The surface that this binder covers on the RNA 2',3'-cyclic phosphodiesterase of Rhodobacterales is made of strands and their flanking loops, with several arginines, a few aromatic rings and stretches of glycine. The binder is a helical miniprotein of 73 residues. Every verdict on binding here comes from a prediction, and the structures too are computed rather than measured.

Target sequence: MIRAFIALPLPGETREALAMLQHMLPLSRRVPPENMHLTLAFLGDLDDETLEAVHDGLQAIAAPPIELKLAGVGTFGGDKPRSVHAQVAPGPELDALQAKVARAARSGGAQVASRSFVPHVTLSRERPRGPDLMRLEQGGAALSGWRAPPVRVEEFCLYRSDLGGGPARYTPLACYPLTG

Starting binder: MNNFGLTDKEFKELFDDLVELFDEQESSKEPLSIFDLDDESHDIFKEYVPNHTSEELREYLKWFIKKWKELKQ

The two are predicted to dock like this:
């Protein structure tokens, strides 16, 4: 069984801008910049046959390069935020790519959740309480105008995720060009 | 279920921390993505079992989700 997901990798300049954003916020559990990505689909644990079938379906996807517009800071987890993220502007090309990716993964036998797609790049996983929550909210509001230069992403990748006692390790198994 | 060498108190605390996480996501208007929920579950488990294998986590979470669903009935 391999823990797998499909994501847009971020260019080094974009990861550097996001790393700077991480240090402008009062974050305690930062995602390492090399692990930052935009998840298109989480696949969970797959056996080898399912992983191969998903890979075959992903190879057939034709889609244009994606322009990502990173602007603003948000949180997930409701009243007790569990993550802080950079917001990504939605767009028809990104939504279409995500839909194609999810469909290909399902056709290959993966179970992909049907939740609405909210594009984002996770900056940290947090459990703020009391004064820490207030500081985080104030920091997010101060950075509501934060933006990175638009970035062109020309591939998406199928990753394996290795979890254990140390930091998560994400290894690309295959990458697929976005050419049109 | 393997108790990973935890005391009864620690094993219950692990379970209760995960119940809190999953209850919050079920009721939240802005829940974690499935990727982030899975990662957060791992981070909670790691606090109690820092040198675990991926199989130990997978087996625990499969067992946990079944128990959590039973509590909701």
């Amino acid at each position: 069984m391999i823990r797998a997901f499909i994501a847009l990798p971020l260019p080094g300049e974009t990861r550097e801008a996001l790393a700077m954003l991480q240090h402008m916020l009062p974050l305690s559990r930062r995602v390492p910049p090399e692990n930052m990505h935009l998840t298109l689909a989480f696949l969970g644990d797959l056996d080898d046959e399912t992983l191969e079938a998903v890979h075959d379906g992903l190879q057939a996807i034709a889609a244009p390069p994606i322009e990502l517009k990173l602007a603003g800071v948000g949180t997930f987890g409701g009243d007790k935020p569990r993550s802080v993220h950079a917001q990504v502007a939605p767009g028809p090309e990104l939504d279409a790519l995500q839909a194609k990716v999810a469909r290909a993964a399902r056709s290959g036998g993966a179970q992909v959740a049907s939740r609405s797609f909210v594009p984002h790049v996770t900056l940290s996983r947090e459990r703020p309480r009391g004064p820490d929550l207030m500081r985080l909210e104030q920091g997010g509001a101060a950075l509501s105008g934060w933006r990175a230069p638009p970035v062109r992403v020309e591939e998406f990748c199928l990753y394996r995720s290795d979890l254990g006692g140390g930091p998560a390790r994400y290894t690309p198994l295959a990458c697929y060009p976005l050419t049109g | 279920m393997n108790n990973f060498g935890l005391t009864d108190k620690e094993f219950k605390e692990l379970f209760d921390d995960l119940v809190e996480l999953f209850d919050e996501q079920e009721s939240s208007k802005e829940p974690l993505s499935i990727f982030d929920l899975d990662d957060e579950s791992h981070d909670i488990f790691k606090e109690y079992v820092p040198n675990h294998t991926s199989e130990e986590l997978r087996e625990y979470l499969k067992w946990f989700i079944k128990k959590w669903k039973e509590l909701k009935q």

Each round makes one or two replacements in the working design, the best binder predicted so far, and they are carried forward only if they improve on it.

Round 1 pairs Q25K with S54Y. Relative to the starting design, they make a far poorer predicted binder. Binder Gln25, in helix 1, only grazes target Gly77 and Arg82, while binder Ser54, in helix 3, hydrogen bonds to the backbone of target Leu163. The variant cannot be placed reliably on the target, so neither replacement can be singled out, and both are dropped.

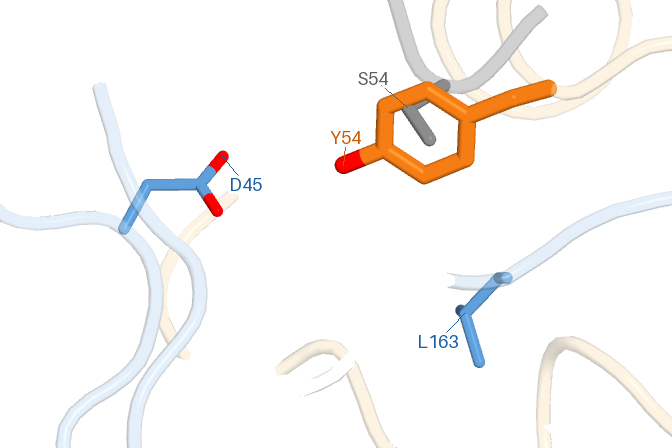
S54Y beside target Asp45 and Leu163, with the old side chain gray, the new one orange and target residues blue. In every panel, a dashed line is a polar contact in that particular model; the text follows the consensus of the predictions, so the two can differ.

Round 2 tries D39M. With it in place, the target is predicted to be engaged far better. In helix 2, Asp39 forms salt bridges with target Arg3 and Arg125 and a hydrogen bond with Tyr170. Methionine instead lies against target Arg125 and Leu163, while binder His52 and Leu57 gain contacts with target Gly165 and Leu163, respectively. Despite the nearby charges, the site seems to prefer a nonpolar side chain, which can rest on leucine and the carbon stem of arginine. D39M joins the working design.

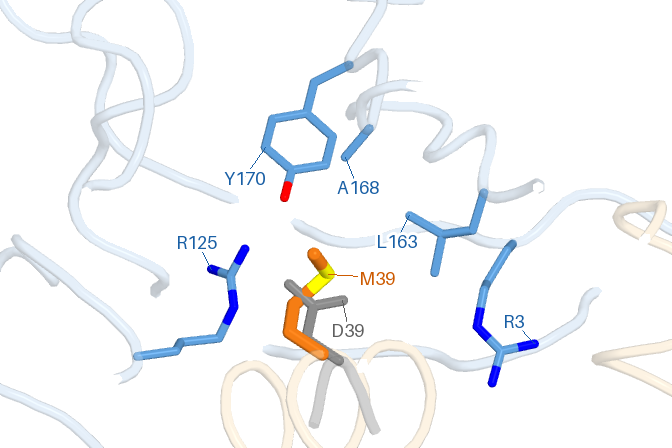
D39M among target Arg3, Arg125, Leu163 and Tyr170.

In round 3, the predicted change in binding for M39N is a decrease. Asparagine hydrogen bonds to target Arg3 but gives up methionine's packing against Arg125 and Leu163. Since asparagine is neutral, methionine's advantage probably goes beyond removing a charge. Met39 stays.

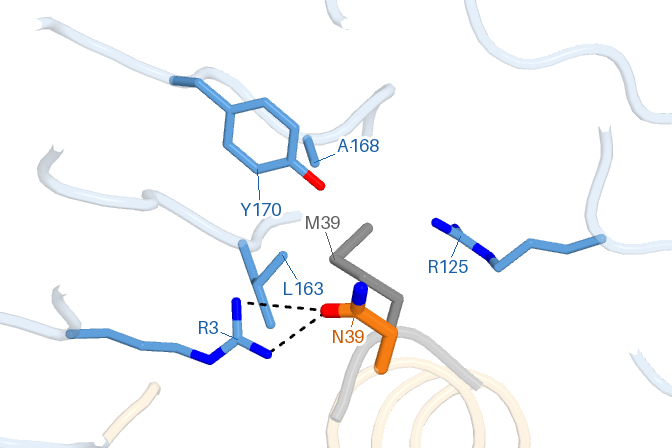
M39N among target Arg3, Arg125, Leu163 and Tyr170.

Round 4 combines E30L and S54F. Between this variant and the working design, the better predicted binder is the working design, by far. Binder loop residue Glu30 shares a backbone hydrogen bond with target Gly77, and binder Ser54 bonds to the backbone of target Leu163. The variant has no dependable bound structure. A large ring at position 54 is a suspect shared with round 1, though neither round tests it alone.

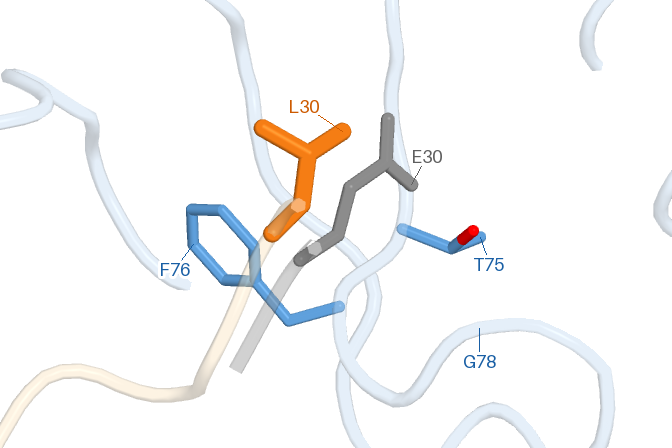
E30L near target Thr75, Phe76 and Gly78.

Round 5 brings F35H and E40Q, which make a binder predicted to be equivalent to the working design. In helix 2, His35 keeps phenylalanine's contacts with target Phe5, His37, Thr39 and Phe42, losing Tyr170 but adding a hydrogen bond to Thr39. Binder Gln40 trades salt bridges with target Arg82 and Arg127 for a bond to the backbone of Glu126. Gains and losses may cancel, and the pair is not kept.

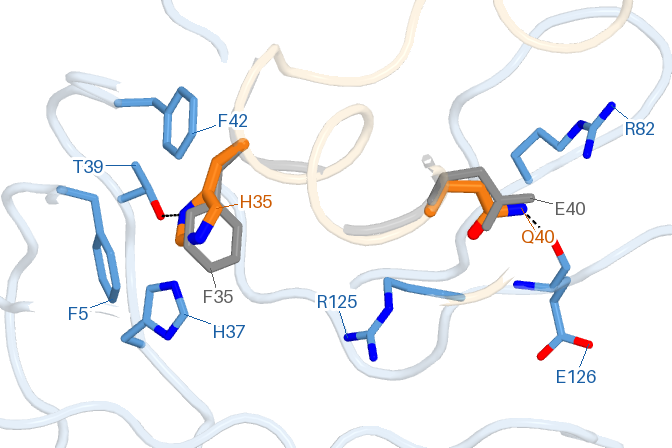
F35H and E40Q with target Phe5, His37, Thr39, Phe42, Arg82 and Glu126.

With P31K and R58H in place for round 6, the target is predicted to be engaged worse. Lysine in the binder's loop rests on target Arg115, as proline does. In helix 3, His58 still touches target Asp45 but lacks arginine's salt bridge, and binder Glu20 loses its bridge to target Lys80. Removing proline may also loosen the loop, but these effects cannot be separated. Both replacements are discarded.

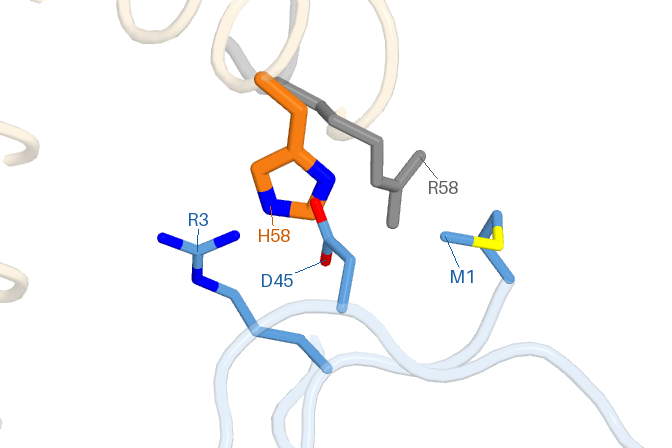
R58H near target Met1, Arg3 and Asp45.

Round 7 tests E47Q, and the computed change in binding is essentially none. Glu47, in helix 2, forms a salt bridge with target Arg127, which glutamine hardly reaches. That bridge apparently adds little, as is common when water competes for both charges. The working design is unchanged.

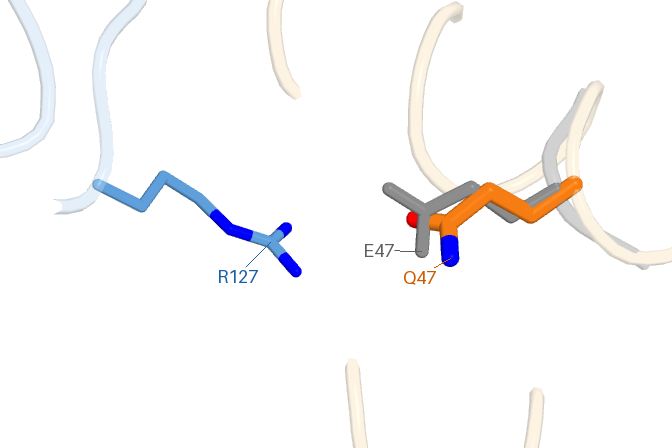
E47Q beside target Arg127.

Round 8 sets a variant with L32Q and K46N against the working design, and the working design is expected to bind better. In the binder's loop, Gln32 preserves leucine's contacts with target Phe76, Arg82 and Arg115. In helix 2, Lys46 hydrogen bonds to the backbone of target Gly165 and Gly166, whereas the shorter asparagine finds no lasting partner. That loss is a plausible cause, although several salt bridges also rearrange.

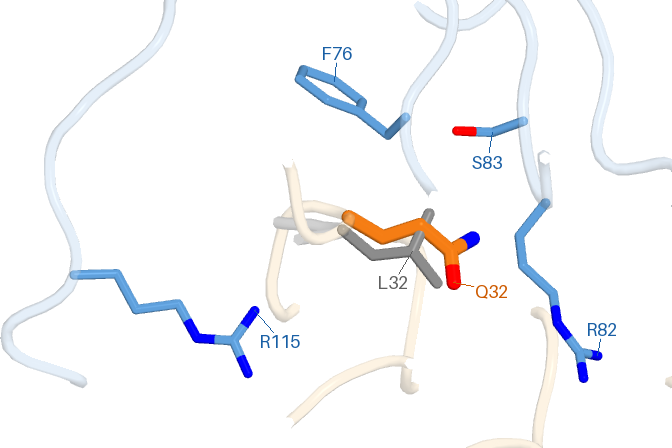
L32Q among target Phe76, Arg82, Ser83 and Arg115.

Round 9 introduces I34P and L57F, which together make a better predicted binder. Binder Ile34 touches target Phe42, Ala113 and Arg115, and proline retains only Phe42. In helix 3, Phe57 lies against target Leu163 as leucine does, and binder Met39 now reaches target Tyr170. Proline may steady the start of helix 2, or the larger ring may fit better; the credit belongs to the pair. Both are carried forward.

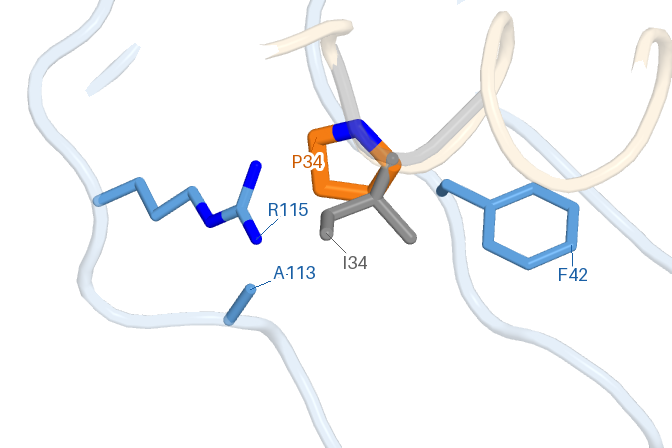
I34P near target Phe42, Ala113 and Arg115.

With S28Q and S54H in round 10, the target is predicted to be engaged about as well as by the working design. Binder loop residue Ser28 only brushes target Gly77 and Gly78, while glutamine hydrogen bonds to both backbones. Binder His54 keeps serine's contact with target Leu163, bonds to its backbone and also touches Arg3 and Asp162. The added contacts bring no evident benefit, and neither replacement is retained.

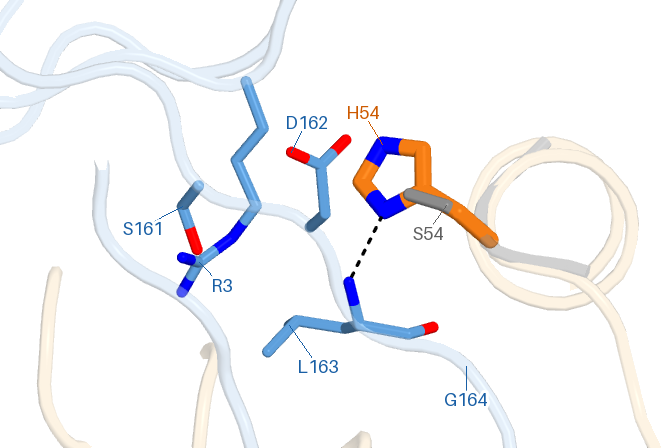
S54H beside target Arg3, Asp162 and Leu163.

For F35H with E40I, in round 11, predicted binding shows no real change. Binder His35 again exchanges contact with target Tyr170 for hydrogen bonding, here to His37 and Thr39. Binder Ile40 leans on target Arg82 and Arg125 without glutamate's salt bridges, which again look dispensable. The working design stands.

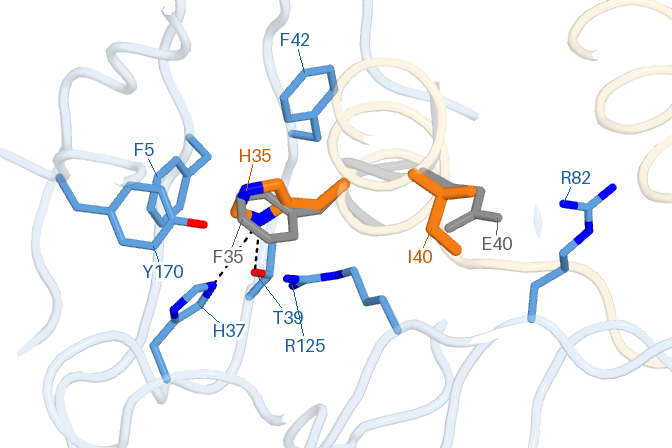
F35H and E40I with target His37, Thr39, Phe42, Arg82, Arg125 and Tyr170.

Round 12 joins E40T and R58S. Of the working design and this variant, the better predicted binder is the variant. Binder Thr40 gives up the bridges to target Arg82 and Arg127, while binder Glu20 and Glu24 take up Arg127. Binder Ser58 loses the bridge to target Asp45 and hydrogen bonds to target Arg3, against which the old arginine lies. Relief of that like-charge contact may help, though neither replacement is isolated. Both enter the working design.

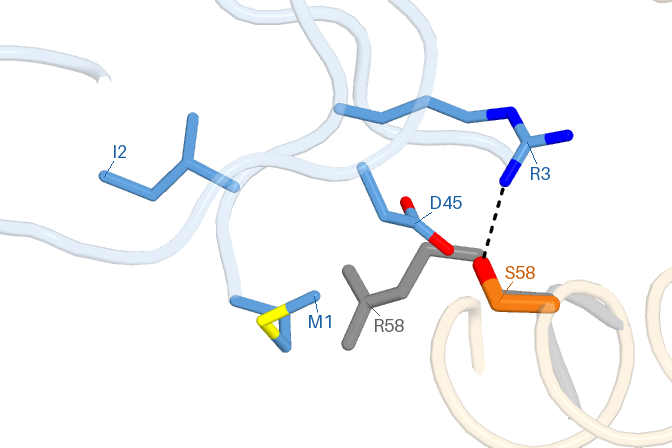
R58S near target Met1, Ile2, Arg3 and Asp45.

In round 13, L32S makes a binder modelled as equivalent to the working design. Serine loses leucine's packing against target Arg82 but keeps the hydrogen bond from its own backbone to target Arg115. The backbone may matter more than the side chain at this loop position. Leu32 remains.

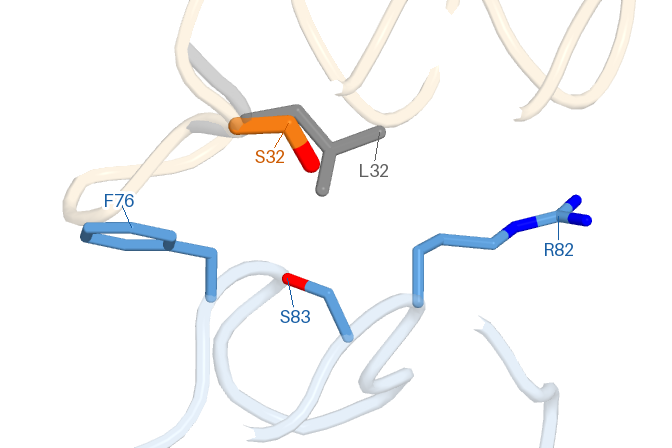
L32S near target Phe76, Arg82 and Ser83.

With D38W in place for round 14, the target is expected to be engaged less well. Asp38, in helix 2, forms a salt bridge with target Arg3 and touches Phe42. Tryptophan contacts both but cannot pair with the charge, suggesting that bulk is a poor substitute for a small acid here. Binder Asp38 stays.

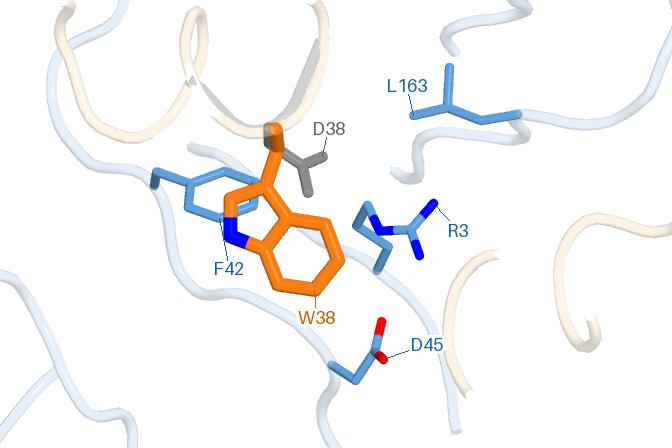
D38W among target Arg3, Phe42, Asp45 and Leu163.

Round 15 tries M39L, for which predicted binding is about unchanged. Leucine keeps methionine's packing against target Arg125 and Leu163, though it misses Tyr170. This supports the inference that the position mainly needs nonpolar character. With nothing gained, Met39 is retained.

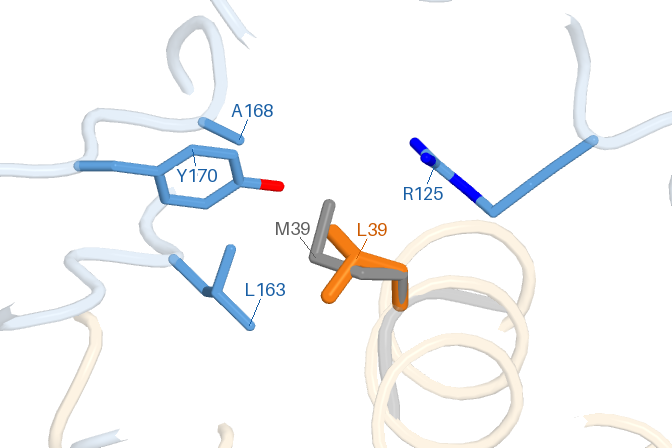
M39L among target Arg125, Leu163, Ala168 and Tyr170.

Round 16 pairs L32F with F57Y, and of the two designs, the working design remains the better predicted binder. Where the side chain of binder Leu32 touches target Arg82, phenylalanine also spreads over Phe76, Gly77, Pro81 and Ser83, and the contacts of helix 1 shift. Binder Tyr57 keeps target Leu163 and adds Arg3. The new ring may displace helix 1, or the hydroxyl may fit poorly; the contacts do not settle it.

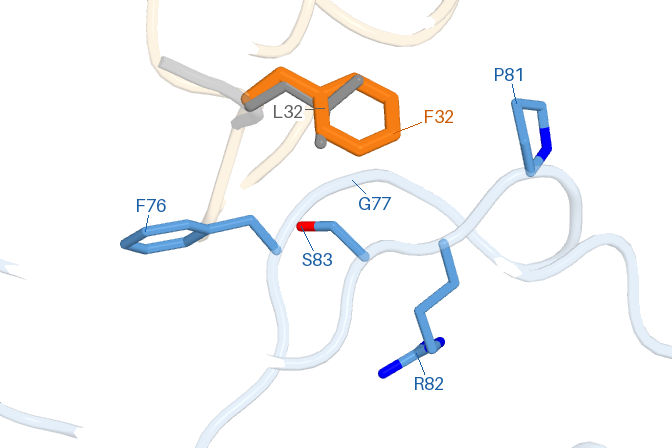
L32F among target Phe76, Gly77, Pro81, Arg82 and Ser83.

The best design overall is that of round 12, which carries I34P, D39M, E40T, L57F and R58S and is predicted to bind far better than the start.

Final binder: MNNFGLTDKEFKELFDDLVELFDEQESSKEPLSPFDLDMTSHDIFKEYVPNHTSEEFSEYLKWFIKKWKELKQ

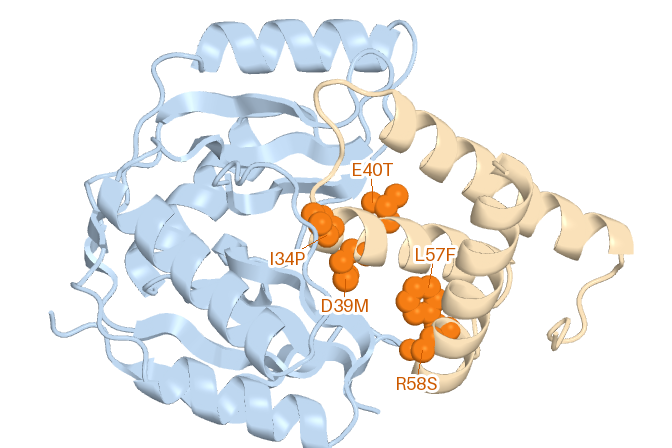
The final complex, with the target pale blue, the binder pale orange and side chains that differ from the start as orange spheres.

The predictions favor an interface built around helix 2. The clearest preference is for nonpolar methionine or leucine at binder position 39, against target Arg125 and Leu163. Nearby, position 38 favors aspartate facing target Arg3, and position 35 holds a ring against target Phe5, His37, Thr39 and Phe42. Binder Lys46 appears worth keeping for its reach to the target's glycine-rich loop. Binder Pro34 with Phe57, and Thr40 with Ser58, are favored as pairs, while the salt bridges from positions 40 and 47 seem optional.

The predictions disfavor aspartate or asparagine at binder position 39 and tryptophan at 38. Less certainly, because the evidence comes from paired replacements, they also argue against phenylalanine or tyrosine at 54 and against combining Phe32 with Tyr57.